The target is the thiol:disulfide interchange protein DsbD N-terminal domain-containing protein from a Xanthomonadales bacterium.

Target sequence: MTLYRTLITVLAALLAVSCARAEQPTLQFGQPQMQTTQALGGDEPLPEDEAFKVEALAMDTSHLLVRFTMPEGYYLYRDRTQFSLDPAKDTQISPEWPAAVAHHDEHFGPVAVYYGEIDVPLALAEASAEGENVLEVKLQGCKEDSVCYPPMRRRIAF

Starting nanobody, numbered sequentially rather than by an antibody scheme: EVQLVESGGRLVRTGGSLRLSCAASGYTISSDVMGWFRQAPGKEREVVAAISSNGGYKWYADSVKGRFTISRDNAKNTVYLQMNSLKPEDTAVYYCARYRLSGGVVTPLNGVDYWGQGTQVTVSS

The predicted pose of the binder on its target:
Amino acid sequence: MTLYRTLITVLAALLAVSCARAEQPTLQFGQPQMQTTQALGGDEPLPEDEAFKVEALAMDTSHLLVRFTMPEGYYLYRDRTQFSLDPAKDTQISPEWPAAVAHHDEHFGPVAVYYGEIDVPLALAEASAEGENVLEVKLQGCKEDSVCYPPMRRRIAF
Amino acid sequence: EVQLVESGGRLVRTGGSLRLSCAASGYTISSDVMGWFRQAPGKEREVVAAISSNGGYKWYADSVKGRFTISRDNAKNTVYLQMNSLKPEDTAVYYCARYRLSGGVVTPLNGVDYWGQGTQVTVSS
Repeated sequence: MTLYRTLITVLAALLAVSCARAEQPTLQFGQPQMQTTQALGGDEPLPEDEAFKVEALAMDTSHLLVRFTMPEGYYLYRDRTQFSLDPAKDTQISPEWPAAVAHHDEHFGPVAVYYGEIDVPLALAEASAEGENVLEVKLQGCKEDSVCYPPMRRRIAF
Repeated sequence: EVQLVESGGRLVRTGGSLRLSCAASGYTISSDVMGWFRQAPGKEREVVAAISSNGGYKWYADSVKGRFTISRDNAKNTVYLQMNSLKPEDTAVYYCARYRLSGGVVTPLNGVDYWGQGTQVTVSS
């Protein structure tokens, strides 16, 4: 009777400790549940370079095609996206913006935005044919119903 | 595997017209910037025209502006080059190309990741 009760008590304590460890909060860094990671992977804000990809193709020194790519749930502000050249910062740049979507967000109210992938042709009035040019892209965008990113910059040599 | 196959190159007289086709297989071109290049004997390959993924933006080399028209039919997975008012200087092998838009701005030649086999266009005097 006594030895059996002692063995049962020790096994119950070991099982309780195992159960208690299994029921511990998963707040420890580095040991999230696999289900939690996969189930919530779509809700976390992406790093800015994954949320707003900027790519370009130079057809010549006066014509660029700039591509903006946003994953699902992200949008780019048309009117907070600007282009400039370095070192020729006074060069006239004429973007041909595609049709935008009317949107209302709590950060800026009524805005024109882009989702998905867009191509923006740029005409450069006085781009240098002799020197290296750098296109600076200033942009801003948000994750839908979540966070708006601060102004971002990309520099693209051409 | 990705393949671009050009067709339609032949001998034509000066002032003639010709349409080139580029059929893509192994992938869908609807998201790609596509281009036409040419290479004359003893010269470097040069870009002739480019077209954005939805066809809304078209670019032409100065030597062909007003004479050549690039177009695409994404449903047929095909890009076209209509060449009008042909000149002896247009004699070349014409190549279809896919642009890679990754990581930054590239030159027209260095931005290509797939080439077709080429089709010969010869313009006689």

All structures and binding effects described here are predicted by computation, and none has been measured.

## Variant 1: T107V

The starting nanobody is the first reference, and its CDR3 residue T107 only grazes target L57 and A58. Swapping it for valine is expected to reduce affinity. The variant has no reliable modelled pose, so the cost of replacing the hydroxyl with a methyl goes unexplained.

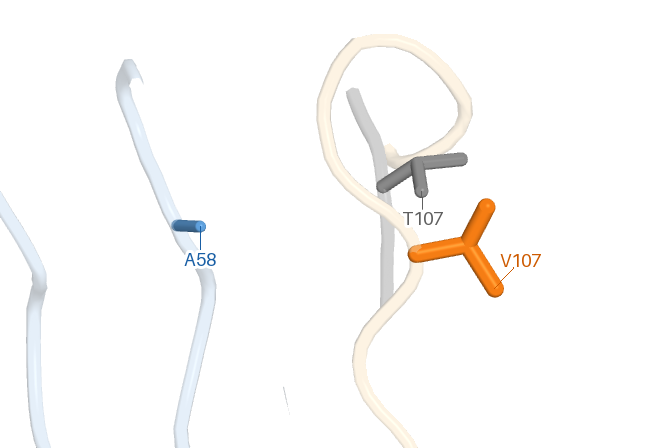
T107V beside target A58, with the old side chain in gray, the new one in orange and the target in blue. The close-ups each come from a single predicted structure, whose polar contacts are dashed; only those that persist from model to model count as bonds in the text.

## Variant 2: Y57R/G104P

In CDR2, Y57 rests on target L65 and P121, while G104 in CDR3 brushes target A56 and I156. The pair scores below the reference and cannot be placed with confidence. Arginine may suit the nonpolar patch poorly, or proline may constrain the loop, but neither swap is isolated.

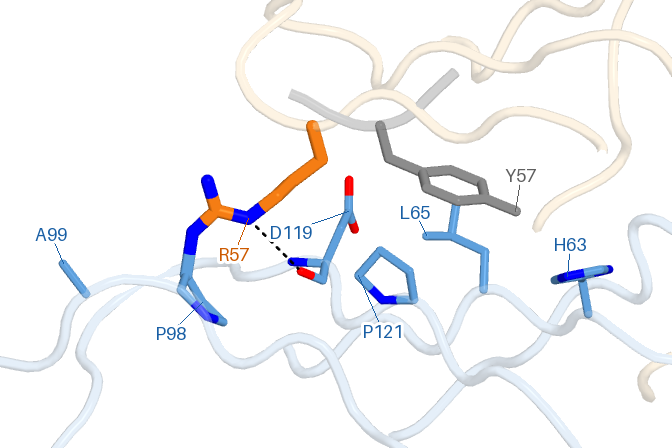
Y57R with target H63, L65, D119 and P121.

## Variant 3: S31E/G103F

The backbone of CDR1 residue S31 hydrogen-bonds to target R67, and G103 in CDR3 lightly touches target E55. Together these swaps are expected to reduce affinity. The resulting pose is uncertain, leaving added charge and added bulk as possible causes.

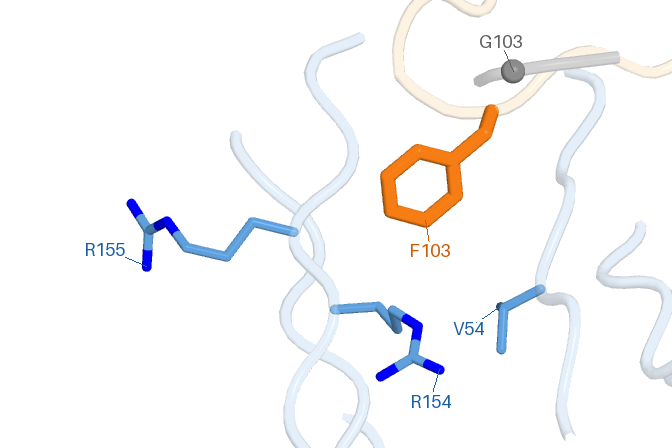
G103F near target V54, R154 and R155.

## Variant 4: G111R

G111 in CDR3 makes no consistent contact with the target. With arginine here, the nanobody scores below the reference. No dependable binding geometry emerges to show why.

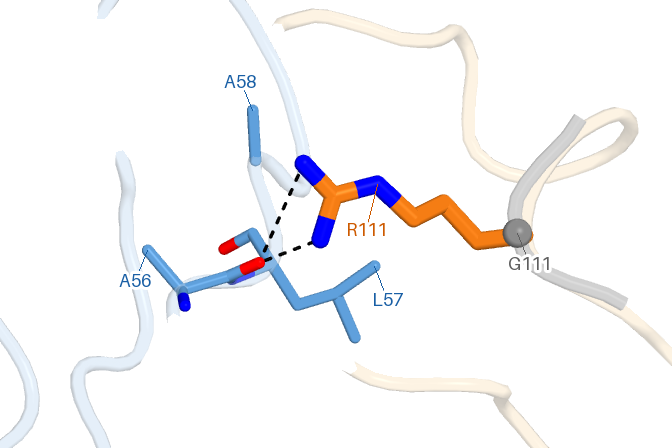
G111R alongside target A56, L57 and A58.

## Variant 5: L101Q/V105A

Both swaps lie in CDR3, where L101 sits against target E55, A56, L57 and R67, and V105 against target A58, I156, A157 and F158. The combination is expected to reduce affinity. Its pose is unresolved, but making one side chain polar and shortening the other plausibly removes hydrophobic packing.

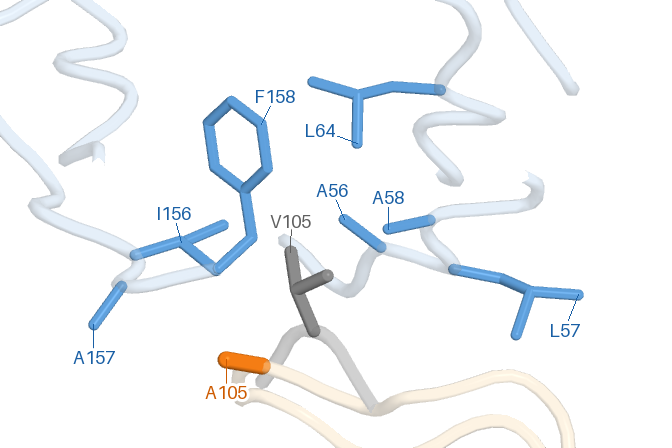
V105A, with the variant laid onto the earlier design's pose, among target A58, I156, A157 and F158.

## Variant 6: G103N/T107V

Binder G103 has marginal contact with target E55, as does binder T107 with target L57 and A58. This variant scores below the reference and lacks a trustworthy pose. T107V is unfavorable alone and may account for the loss, which asparagine does not overcome.

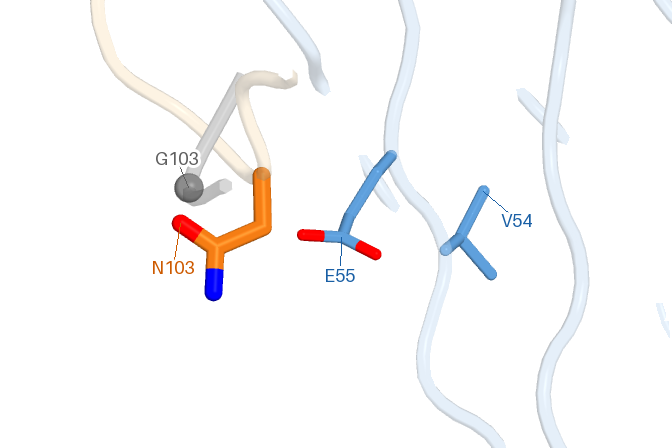
G103N next to target V54 and E55.

## Variant 7: S102N

S102 in CDR3 just reaches target E55. Asparagine scores about level with the reference and is not retained. It forms a backbone hydrogen bond to target E55, which may gain little because such bonds replace others made with water.

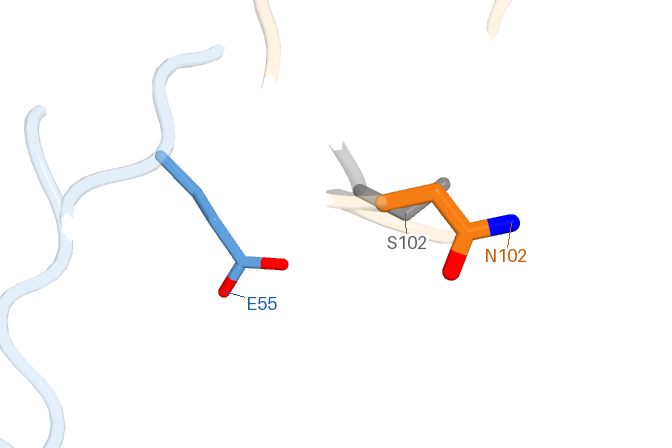
S102N beside target E55.

## Variant 8: S52Y/S102R

CDR2 residue S52 skims target L65 and D119, and binder S102 skims target E55. These swaps are expected to leave affinity about unchanged, so the reference stands. Binder Y52 packs against target L65, D119 and P121, while R102 grazes target A56. Binder Y57 loses target L65, however, and binder L101 loses target A56, so gains and losses may cancel.

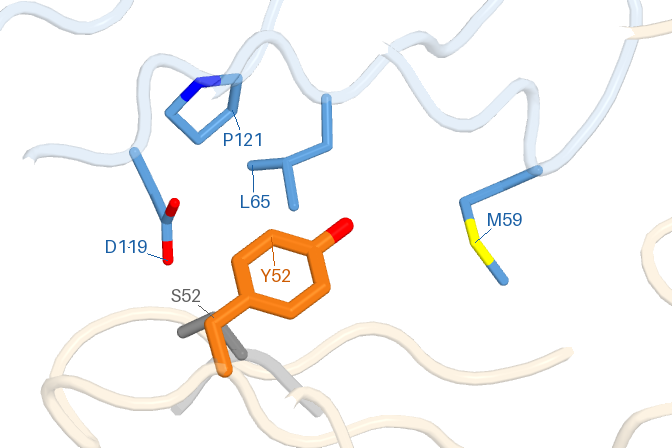
S52Y with target M59, L65, D119 and P121.

## Variant 9: Y57W/G104D

Binder Y57 covers target L65 and P121, and binder G104 lies at the edge of target A56 and I156. The variant scores above the reference, and both swaps are carried forward. W57 keeps the tyrosine's contacts and adds target M59, whereas D104 only brushes target I156. Broader coverage of the nonpolar patch by the larger ring is a likely reason, though the two contributions are not separated.

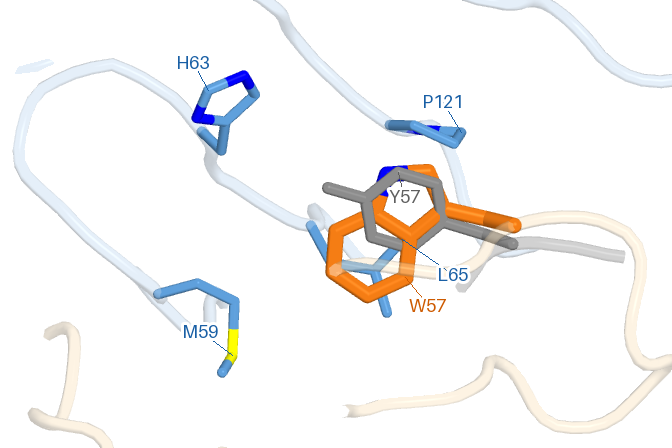
Y57W with target M59, H63, L65 and P121.

## Variant 10: G111R

Binder G111 still has no stable partner in the Y57W/G104D reference. Here arginine is expected to enhance affinity, and it joins the reference. R111 packs against target L57, and other contacts shift. Binder V33 gains target L57, and D104 gains a main-chain hydrogen bond with target A157. Binder V106 gains packing on target A56 but loses its main-chain bond with target A58, and binder P108 leaves target M59. The contrast with variant 4 suggests that arginine needs a loop arrangement that the earlier swaps allow.

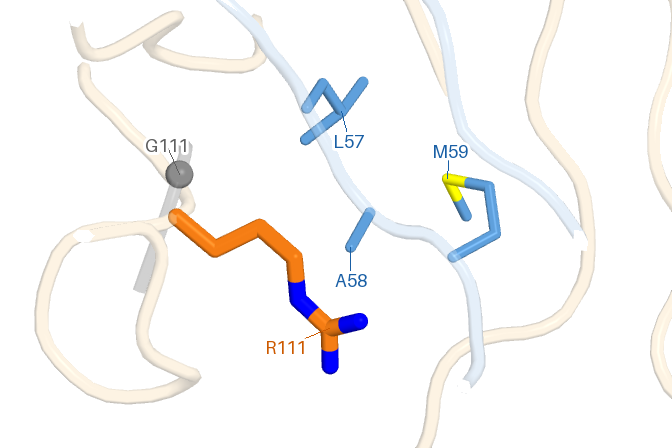
G111R alongside target L57, A58 and M59.

## Variant 11: G103L/D104G

Binder G103 now grazes target V54, E55, R155 and I156, and D104 pairs its backbone with that of target A157. The two swaps score far below the reference. G104 preserves the backbone bond, while L103 keeps only a faint contact with target V54. Leucine may disturb a turn that favors glycine, consistent with the losses in both earlier variants that alter position 103, although each includes a second swap.

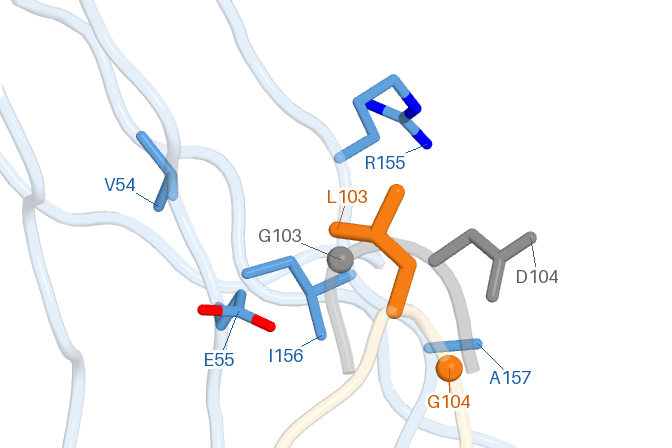
G103L/D104G among target V54, E55, R155, I156 and A157.

## Variant 12: Y99M/L101A

In CDR3, Y99 lies against target L57 and M59, and L101 against target E55, A56 and R67. This pair is expected to reduce affinity greatly. M99 retains only target M59, and A101 no longer reaches target R67. Binder D104 and V106 also lose their main-chain bonds to target A157, suggesting that the larger side chains help hold the loop in place.

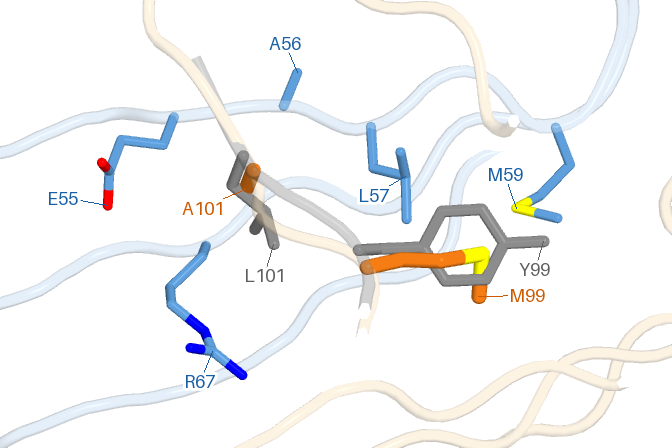
Y99M/L101A with target E55, A56, L57, M59 and R67.

## Variant 13: T107V

In the current reference, binder T107 has no persistent target contact. Valine scores far below it. V107 makes main-chain hydrogen bonds with target A56 and A58 and packs against target L57, but binder W59 loses target H63 and binder Y99 loses target M59. Since this swap is unfavorable in two backgrounds, threonine may support a loop shape worth more than the new local contacts.

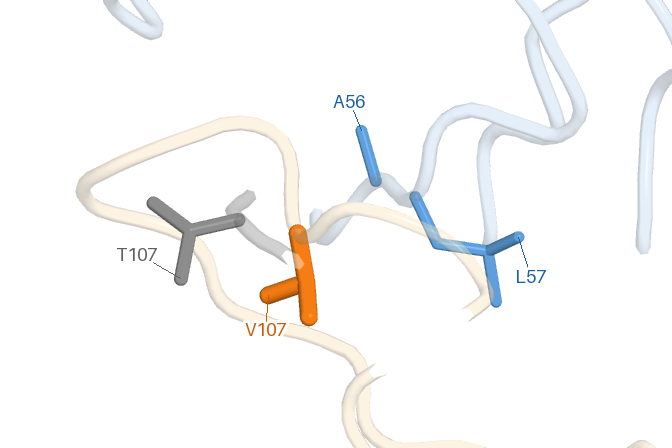
T107V, with the old binder laid onto the new pose, near target A56 and L57.

## Variant 14: S31L/D104G

Both binder residues hydrogen-bond through their backbones, S31 to target R67 and D104 to target A157. The swaps are expected to enhance affinity, making S31L/Y57W/G111R the reference, with glycine restored at 104.

L31 has no lasting target contact, and G104 keeps the backbone bond. Binder D32 gains a salt bridge with target R67 while approaching the like-charged target E117, and binder V33 loses target L57. A CDR1 shift that permits the salt bridge may explain the gain, but neither swap is tested alone.

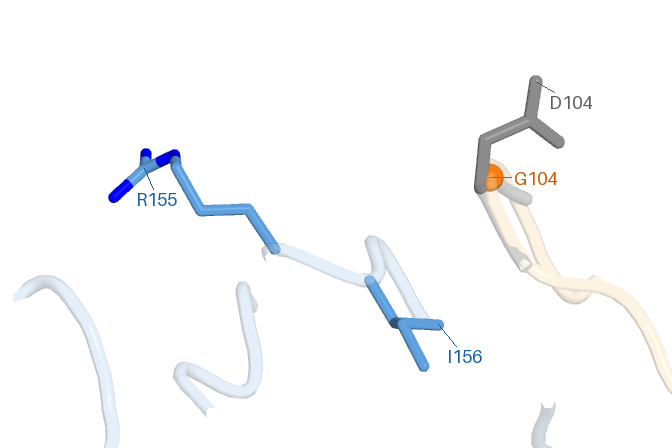
D104G near target R155 and I156.

## Variant 15: L101D/R111Y

Binder L101 contacts target E55, A56 and R67, while R111 lies on target L57 and hydrogen-bonds to the backbone of target A58 and M59. The variant scores far below the reference, with no credible pose. Aspartate would put negative charge near target E55, and tyrosine cannot reproduce arginine's array of hydrogen-bond donors, so either could be responsible.

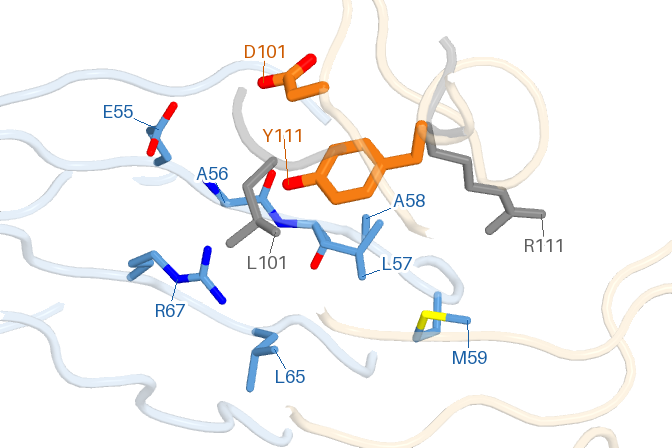
L101D/R111Y, with the variant laid onto the earlier design's pose, among target E55, L57, A58, M59 and R67.

## Variant 16: Y99L/R100L

Binder Y99 rests on target L57 and M59, and its neighbor R100 lightly touches target A56 and L57. Two leucines here are expected to reduce affinity sharply. L99 keeps both partners, L100 grazes target L57, and binder L101 gains packing there. However, binder V105 loses its packing and V106 its main-chain bond with target A157, which may indicate an unseated CDR3 tip.

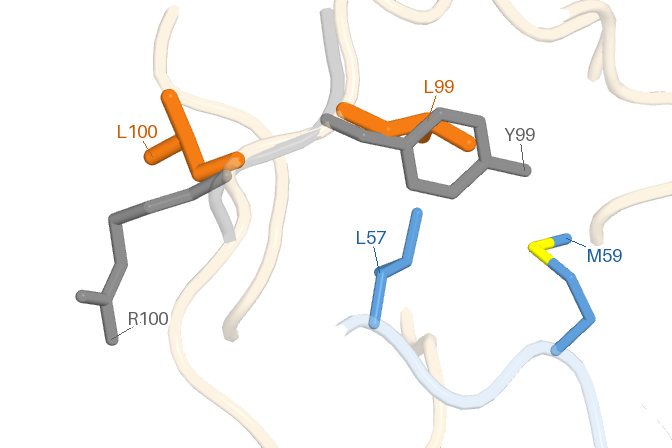
Y99L/R100L beside target L57 and M59.

## Variant 17: Y99M

This swap changes only binder Y99, whose ring meets target L57 and M59. Methionine scores below the reference. It retains both contacts, while binder V47 and P108 gain target M59 and binder L101 gains target L57. Against this, binder V33 loses target L65 and G104 loses its main-chain bond to target A157. The rigid ring may position the loop better than a nonaromatic chain, which also fits variants 12 and 16.

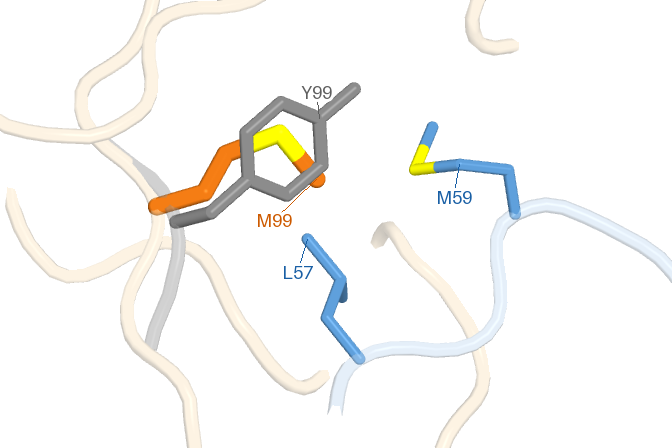
Y99M beside target L57 and M59.

## What the predictions favor

The best design is variant 14, which carries S31L/Y57W/G111R and scores far above the starting nanobody, with a confidently predicted interface.

Final sequence: EVQLVESGGRLVRTGGSLRLSCAASGYTISLDVMGWFRQAPGKEREVVAAISSNGGWKWYADSVKGRFTISRDNAKNTVYLQMNSLKPEDTAVYYCARYRLSGGVVTPLNRVDYWGQGTQVTVSS

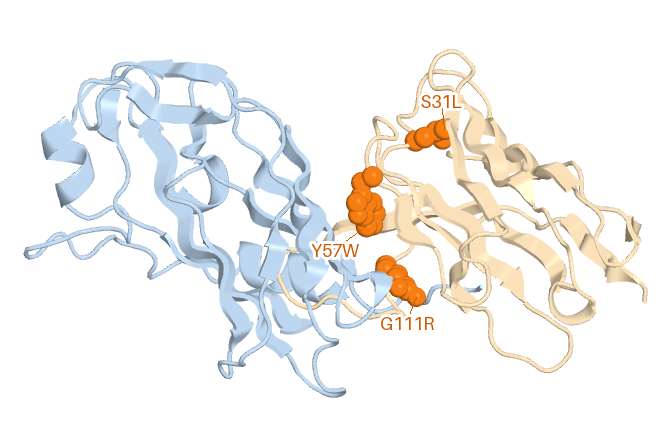
The final complex, with the target in pale blue, the binder in pale orange and the side chains changed from the start as orange spheres.

The predictions favor broad nonpolar coverage of the target's strands around L57, M59, L65 and P121. On the binder, this comes from aromatic W57, W59 and Y99, supported by the smaller V33 and A50. Hydrophobic binder L101 spans target E55, A56 and R67, while V105 and V106 cover the area around target A157 and F158.

Polar contacts complete the modelled interface. Binder G104 and V106 pair with the backbone of target A157, and binder D32 forms a salt bridge with target R67. Binder R111 combines packing on target L57 with hydrogen bonds to the target backbone, though its benefit depends on the surrounding sequence.

The predictions disfavor valine at binder position 107 and loss of the ring at 99. On the weaker evidence of paired swaps, they also disfavor a small or polar residue at 101 and any tested replacement of G103. A new local contact appears to offer little when it costs packing or backbone pairing elsewhere.